# Mutating a nanobody against a helix-turn-helix regulator

The target is a helix-turn-helix transcriptional regulator from Sphingomonadaceae.

Target sequence: MAGRARQLIARNVRALREARRMTQEDLAGEAEVDRSYISEIENAHFSVSADLVEKLADVFGVEIYEMFHPDTAENAKHASLG

Starting nanobody: QVQLQESGGGLVQPGGSLRLSCAASGSSIRDFIVGWYRQAPGKQREPVAISANEGLISYAEPVKGRFTISRDNAQNKVYLQMNSLKPEDTAVYYCWLYDLDEEEQSWGQGTQVTVSS

Predicted starting complex, target first:
Amino acid sequence: MAGRARQLIARNVRALREARRMTQEDLAGEAEVDRSYISEIENAHFSVSADLVEKLADVFGVEIYEMFHPDTAENAKHASLG
Amino acid sequence: QVQLQESGGGLVQPGGSLRLSCAASGSSIRDFIVGWYRQAPGKQREPVAISANEGLISYAEPVKGRFTISRDNAQNKVYLQMNSLKPEDTAVYYCWLYDLDEEEQSWGQGTQVTVSS
Repeated sequence: MAGRARQLIARNVRALREARRMTQEDLAGEAEVDRSYISEIENAHFSVSADLVEKLADVFGVEIYEMFHPDTAENAKHASLG
Repeated sequence: QVQLQESGGGLVQPGGSLRLSCAASGSSIRDFIVGWYRQAPGKQREPVAISANEGLISYAEPVKGRFTISRDNAQNKVYLQMNSLKPEDTAVYYCWLYDLDEEEQSWGQGTQVTVSS
């Protein structure tokens, strides 16, 4: 059931990270997790805990819902241009 | 395909409560992201509460602690419990679903909530 939300979260994490010109290592450092964990999230290999979703949202400076919203990846591309 | 019907809006005094309901038909909401948006006069429609599942829920900052989204997959319904209502909560409230499989959003017709003395 929640597995398809994991794909949406993965897409959004990658888009938000790339828009901020962060490497996976940079994001892992800010989120205080291992880089391989970021890689697994971006490949939709893990179900991400609510606590980690909130932490990632804080790192990116976005609302929690943006982490699992269908429009986030496209919006992130627009914001990176400005 | 998926049709949404909201109910429960109305006029309420500040500090009061309302419970909005959204009945979905045409498909099970089990695999949907569900939520509520609102649009006040002269403003853009904004998210209020969005749930990816029972454990992953997000609330807009102005409503945290006052509003609670819930869903009943067995009855195919989504709810918004609104407590401690304020005049700034006045808006048309829309039920929203996102079908993860079809990658398609669905909207209700909206229900008016007015918080006024």

All structures and binding outcomes here are computed, not measured.

## p.Leu56Gly, p.Leu100Phe and p.Asp101Thr

In the binder's CDR2, Leu56 rests against target Ala50, Val53 and Phe68. In CDR3, Leu100 lies against target Arg4 and Ala5, while Asp101 forms a salt bridge with that arginine.

The candidate ranks far worse than the starting design, with no reliable pose. Losing both a hydrophobic contact and a charge pair is a plausible cause.

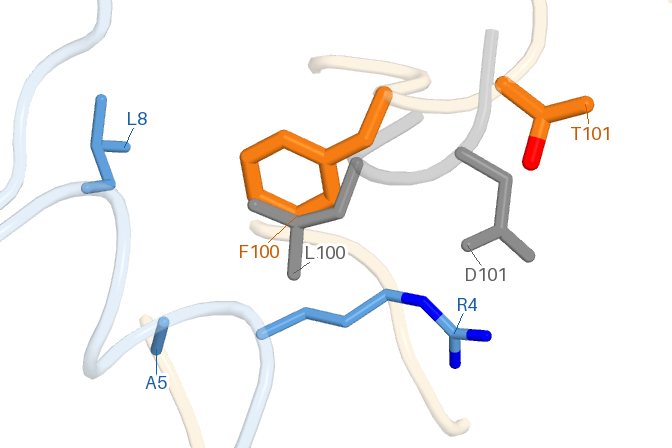
Mutations p.Leu100Phe and p.Asp101Thr are overlaid on the incumbent's pose, with old side chains gray, new ones orange, and target Arg4, Ala5 and Leu8 blue. In every panel, a dashed line is a polar contact in that particular model; the description keeps to bonds found in a majority of the models.

## p.Ile50Arg, p.Ser58Lys and p.Asp101Gln

Binder Ile50 contacts target Tyr65 and Phe68. Binder Ser58 sits against target Ile64 and Tyr65, hydrogen-bonding to the latter's backbone, and Asp101 supplies the salt bridge.

Predicted binding is much worse, and placement is uncertain. Long, positive side chains probably suit this hydrophobic patch poorly.

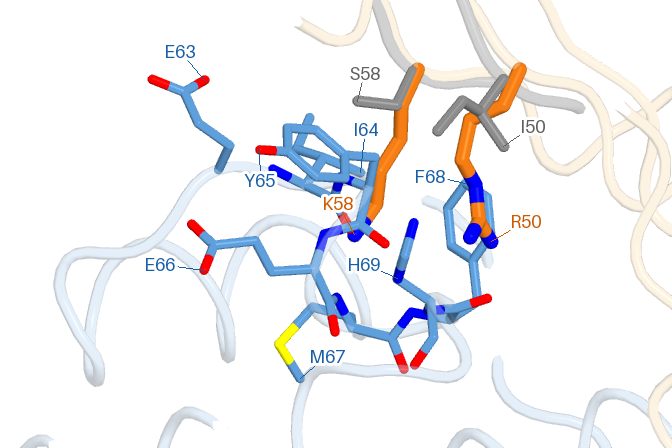
Mutations p.Ile50Arg and p.Ser58Lys are overlaid on the incumbent's pose near target Ile64, Tyr65 and Phe68.

## p.Ile50Pro and p.Tyr98Ser

Proline replaces binder Ile50 beside the target's two aromatic rings, and serine replaces Tyr98, which leans on target Pro70.

The pair is expected to reduce affinity sharply. No dependable pose emerges, but proline may distort the binder's strand, and serine lacks a ring to cover Pro70.

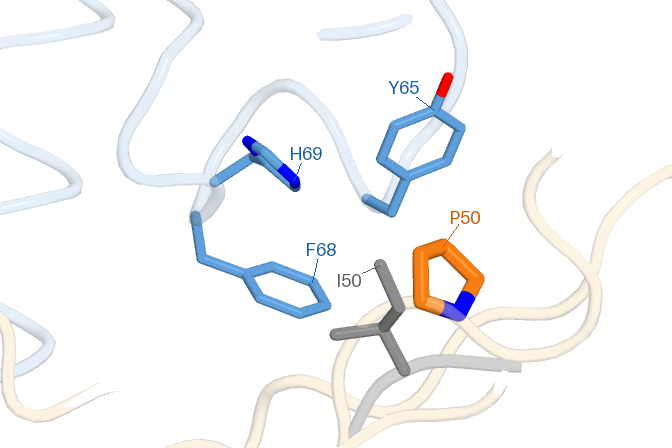
Mutation p.Ile50Pro is overlaid on the incumbent's pose beside target Tyr65, Phe68 and His69.

## p.Arg30Tyr and p.Ser51Asp

Binder Arg30, in CDR1, has no persistent target contact, and Ser51 only grazes target Phe68.

This candidate ranks far worse and cannot be placed reliably. The old contacts do not explain why.

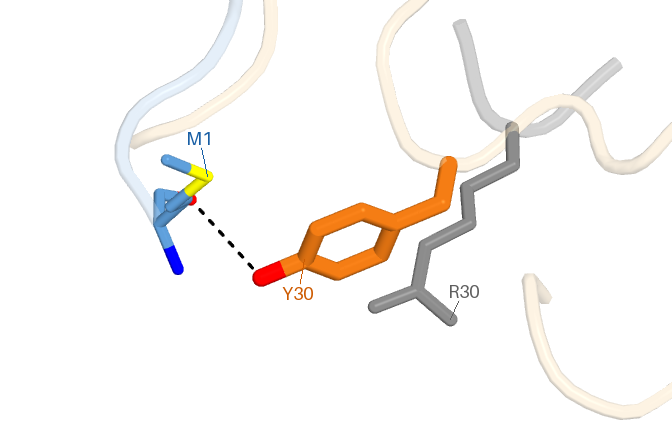
Mutation p.Arg30Tyr is shown with target Met1.

## p.Arg30Tyr, p.Ala52Val and p.Tyr98Arg

The same CDR1 mutation now accompanies changes at binder Ala52, which touches target Phe68, and Tyr98, the partner of target Pro70.

Binding is predicted to be far worse, without a credible pose. Trading an aromatic ring for a charge could contribute, although no mutation is isolated.

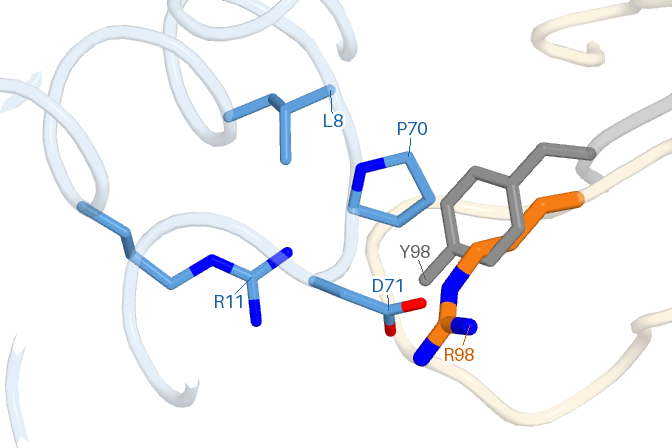
Mutation p.Tyr98Arg appears with target Leu8, Arg11, Pro70 and Asp71.

## p.Leu56Val, p.Ser58Gly and p.Tyr98Leu

Three binder side chains shrink: Leu56 by target Val53, Ser58 by target Tyr65, and Tyr98 by target Pro70.

Expected affinity falls steeply, and the pose is unresolved. Shorter replacements may leave gaps, and glycine has no hydroxyl to offer the target backbone.

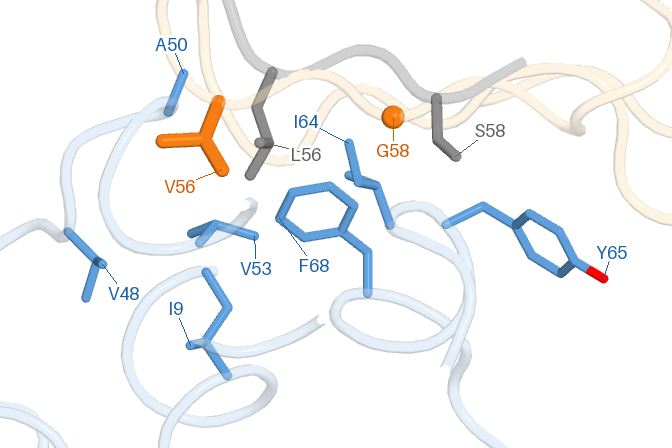
Mutations p.Leu56Val and p.Ser58Gly appear with target Val53, Ile64, Tyr65 and Phe68.

## p.Glu54Asp, p.Gly55Ala and p.Gln105Ser

Binder Glu54 has no stable partner, and Gly55 just brushes target Ala50. In CDR3, Gln105 touches target Pro70 and hydrogen-bonds to target Asp71.

The candidate ranks better and becomes the incumbent, carrying all three mutations forward. Binder Asp54 and Ser105 make no lasting contact, and Ala55 still only brushes the target. The glutamine's hydrogen bond therefore seems dispensable, but the contacts leave the gain unexplained.

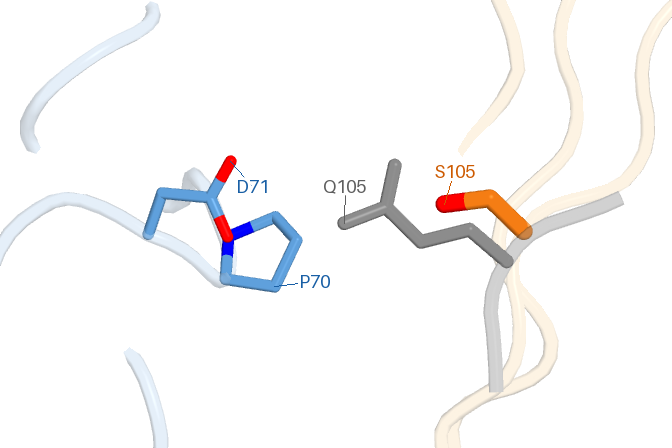
Mutation p.Gln105Ser is shown with target Pro70 and Asp71.

## p.Ser51Glu and p.Leu56Pro

Binder Ser51 lies at the edge of target Phe68, whereas Leu56 spans that ring and target Ala50 and Val53.

This pair is predicted to bind far worse, with no trustworthy pose. Proline may both sacrifice that packing and bend CDR2.

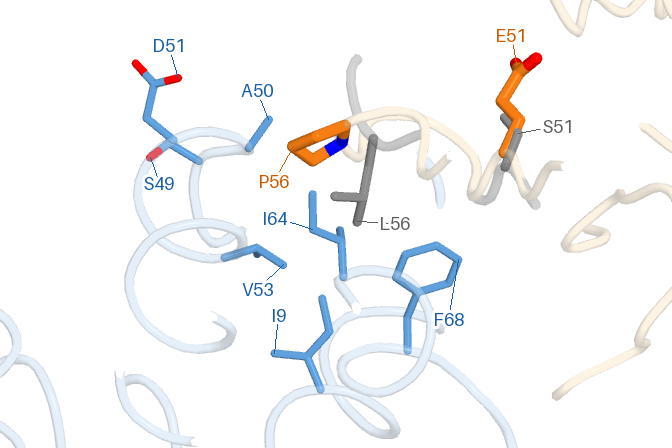
Mutations p.Ser51Glu and p.Leu56Pro are overlaid on the incumbent's pose near target Ala50, Val53 and Phe68.

## p.Leu56Met and p.Ser58Trp

Methionine replaces binder Leu56 on the same hydrophobic patch, and tryptophan replaces Ser58 against target Ile64 and Tyr65.

The ranking is much worse and the placement unclear. Hydrophobicity alone seems insufficient: tryptophan may not fit where serine approaches the target backbone.

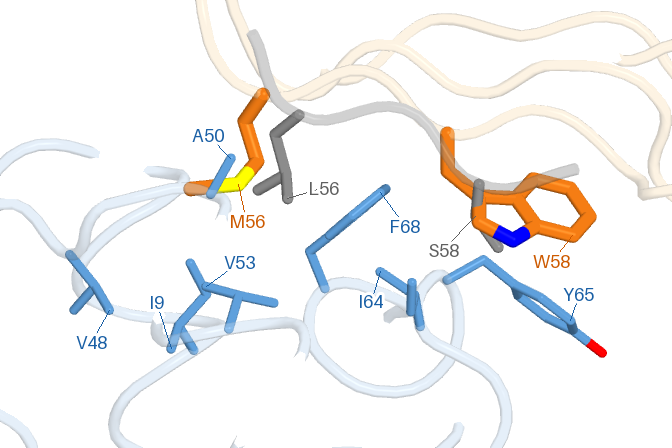
Mutations p.Leu56Met and p.Ser58Trp appear with target Val53, Ile64, Tyr65 and Phe68.

## p.Ala52Trp and p.Leu100Ile

Binder Ala52 meets target Phe68, and in this incumbent Leu100 contacts target Arg4, Ala5 and Leu8.

These mutations are expected to reduce affinity greatly, and no convincing pose results. Tryptophan may be too bulky, or isoleucine's branching may fit the target helix poorly.

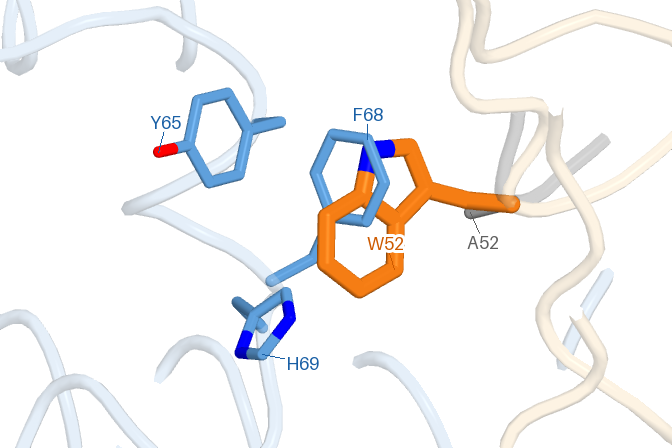
Mutation p.Ala52Trp is overlaid on the incumbent's pose beside target Tyr65, Phe68 and His69.

## p.Ala52Leu and p.Asn53Asp

Binder Ala52 offers target Phe68 just a methyl group, while Asn53 skims target Met1 and Ala2.

Predicted to bind better, this candidate becomes the incumbent with both mutations. Binder Leu52 keeps the Phe68 contact and also reaches target Ala5, while Asp53 has no regular partner. Leucine probably fills space between two target helices, though the aspartate may also contribute.

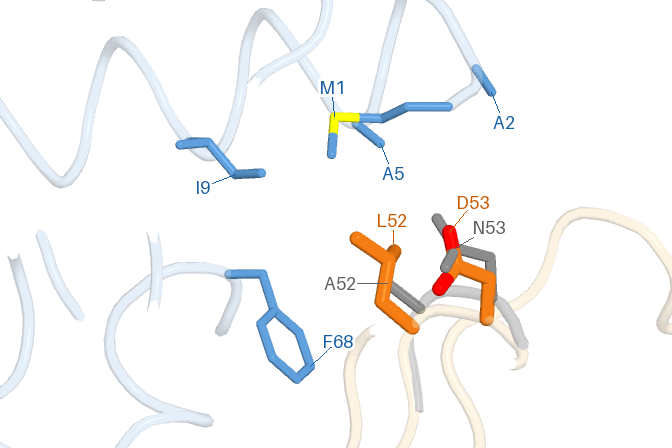
Mutations p.Ala52Leu and p.Asn53Asp appear with target Met1, Ala2, Ala5 and Phe68.

## p.Ser51Lys and p.Ile57Pro

Binder Ser51 and Ile57 make only glancing contact with target Phe68 and Ile64, respectively.

The candidate ranks far worse and lacks a reliable pose. Both positions flank packing residues, so a disturbed CDR2 shape is a reasonable guess.

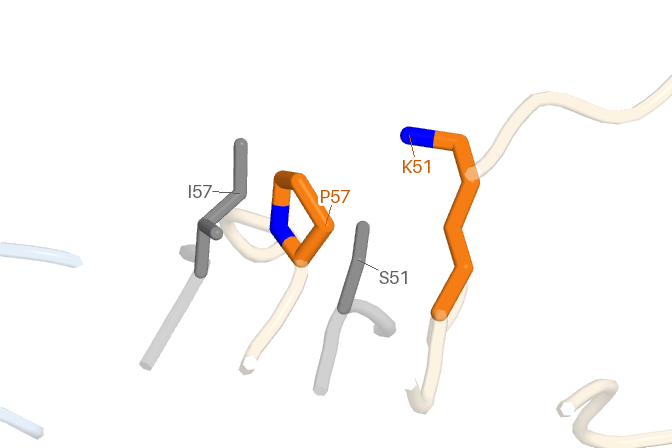
Mutations p.Ser51Lys and p.Ile57Pro are shown with no target residue close enough to draw.

## p.Leu56His, p.Tyr98Val and p.Asp101Gln

These mutations affect binder Leu56 on the hydrophobic patch, Tyr98 on target Pro70, and Asp101 opposite target Arg4.

Predicted binding is far worse, and the pose changes. Binder His56 now contacts and hydrogen-bonds to target Glu54, Val98 meets target Ala5, and Gln101 grazes target Arg6 and Ser47. These contacts apparently cannot replace the original packing and salt bridge.

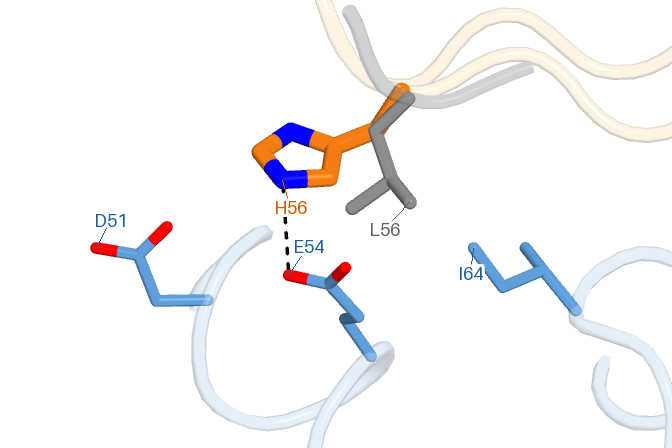
Mutation p.Leu56His appears near target Asp51, Glu54 and Ile64, with the incumbent overlaid on the new pose.

## p.Ile50Phe, p.Ile57Thr and p.Asp101Gly

Binder Ile50 lies against target Tyr65 and Phe68, Ile57 brushes target Ile64, and Asp101 pairs with target Arg4.

This candidate ranks worse. Binder Phe50 keeps both aromatic partners and adds target His69, Thr57 loses contact, and Gly101 scarcely reaches Arg4. Elsewhere, target Glu63 gains a salt bridge with binder Lys64 but also sits near the like-charged binder Glu61. Losing the Arg4 pairing may outweigh the additions.

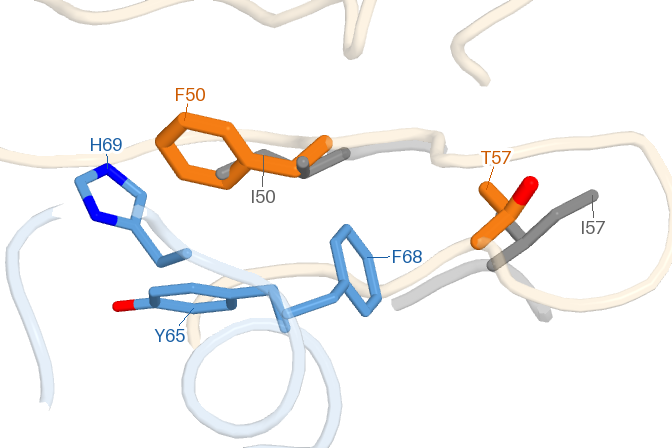
Mutations p.Ile50Phe and p.Ile57Thr appear with target Tyr65, Phe68 and His69.

## p.Leu52Asp and p.Leu56Phe

Both binder leucines touch target Phe68, with Leu52 extending to target Ala5 and Leu56 to target Ala50 and Val53.

A large reduction in affinity is expected, with no secure pose. Burying aspartate on a nonpolar surface is probably costly, and phenylalanine may crowd the patch.

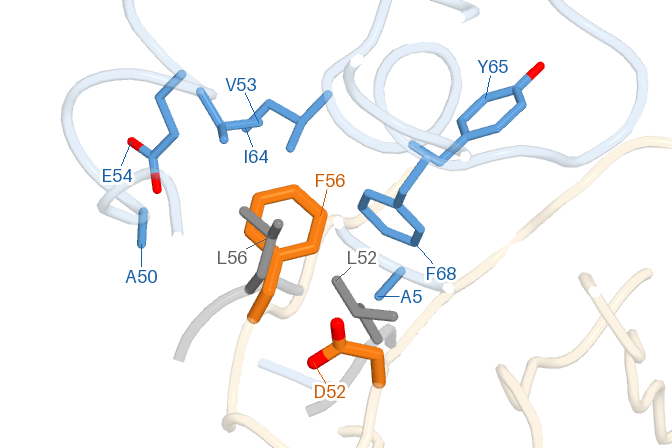
Mutations p.Leu52Asp and p.Leu56Phe are overlaid on the incumbent's pose near target Ala5, Val53 and Phe68.

## p.Leu52Thr, p.Leu56Arg and p.Tyr98Phe

The same leucines around target Phe68 give way to polar residues, and binder Tyr98, against target Pro70, loses its hydroxyl.

The candidate is predicted to bind much worse, and its position is uncertain. Lost hydrophobic cover seems a likelier cause than the conservative ring change.

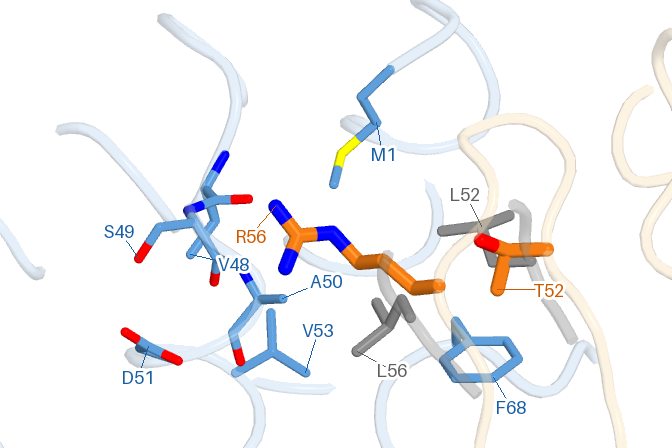
Mutations p.Leu52Thr and p.Leu56Arg are overlaid on the incumbent's pose near target Ala50, Val53 and Phe68.

## p.Ile33Met, p.Ser58Arg and p.Trp96Thr

Binder Ile33, in CDR1, touches target Phe68. Ser58 bonds to the backbone of target Tyr65, and Trp96, in CDR3, rests on target Pro70.

The result ranks far worse, without a dependable pose. Arginine may crowd the serine's site, while threonine offers much less surface than tryptophan.

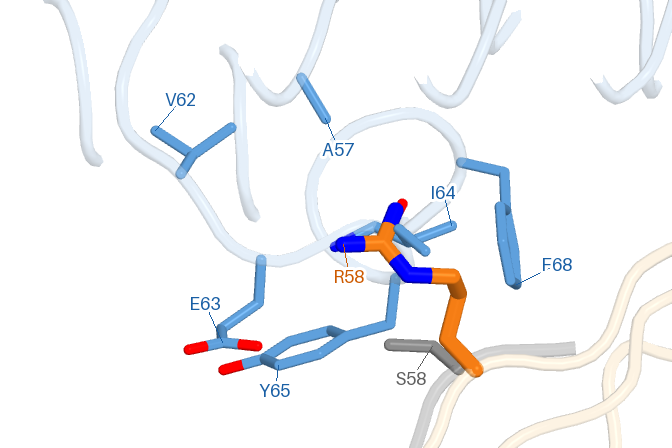
Mutation p.Ser58Arg is overlaid on the incumbent's pose near target Glu63, Ile64 and Tyr65.

## The final design and what the predictions favor

The best design carries p.Ala52Leu, p.Asn53Asp, p.Glu54Asp, p.Gly55Ala and p.Gln105Ser. It ranks far better than the start, and its interface is predicted with moderate confidence.

Final sequence: QVQLQESGGGLVQPGGSLRLSCAASGSSIRDFIVGWYRQAPGKQREPVAISLDDALISYAEPVKGRFTISRDNAQNKVYLQMNSLKPEDTAVYYCWLYDLDEEESSWGQGTQVTVSS

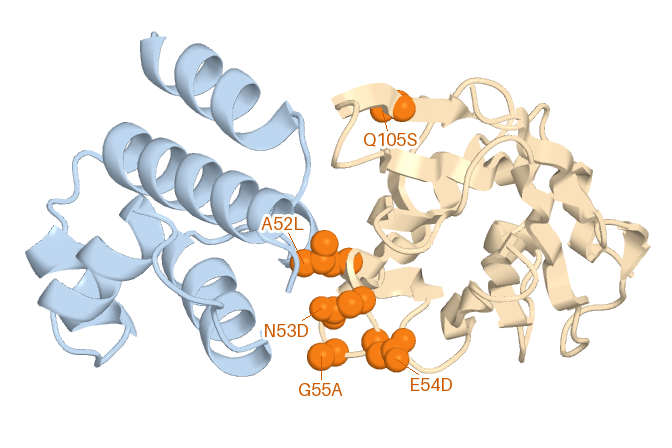
The final complex shows the target in pale blue, the binder in pale orange, and side chains that differ from the start as orange spheres.

The predictions favor aliphatic side chains around target Phe68, supplied by binder Ile33, Ile50, Leu52 and Leu56, with a small hydrogen-bonding Ser58 beside target Tyr65. Aromatic Trp96 and Tyr98 in the binder cover target Pro70, while hydrophobic Leu100 and acidic Asp101 hold target Arg4. From the binder's framework, Pro47 meets target Tyr65 and Tyr37 hydrogen-bonds to target His69.

Because mutations always come in groups, individual preferences remain inferences. On that footing, the predictions argue against charges or very bulky residues on the hydrophobic patch, charges at binder position 51, prolines in CDR2, and giving up the salt bridge to target Arg4.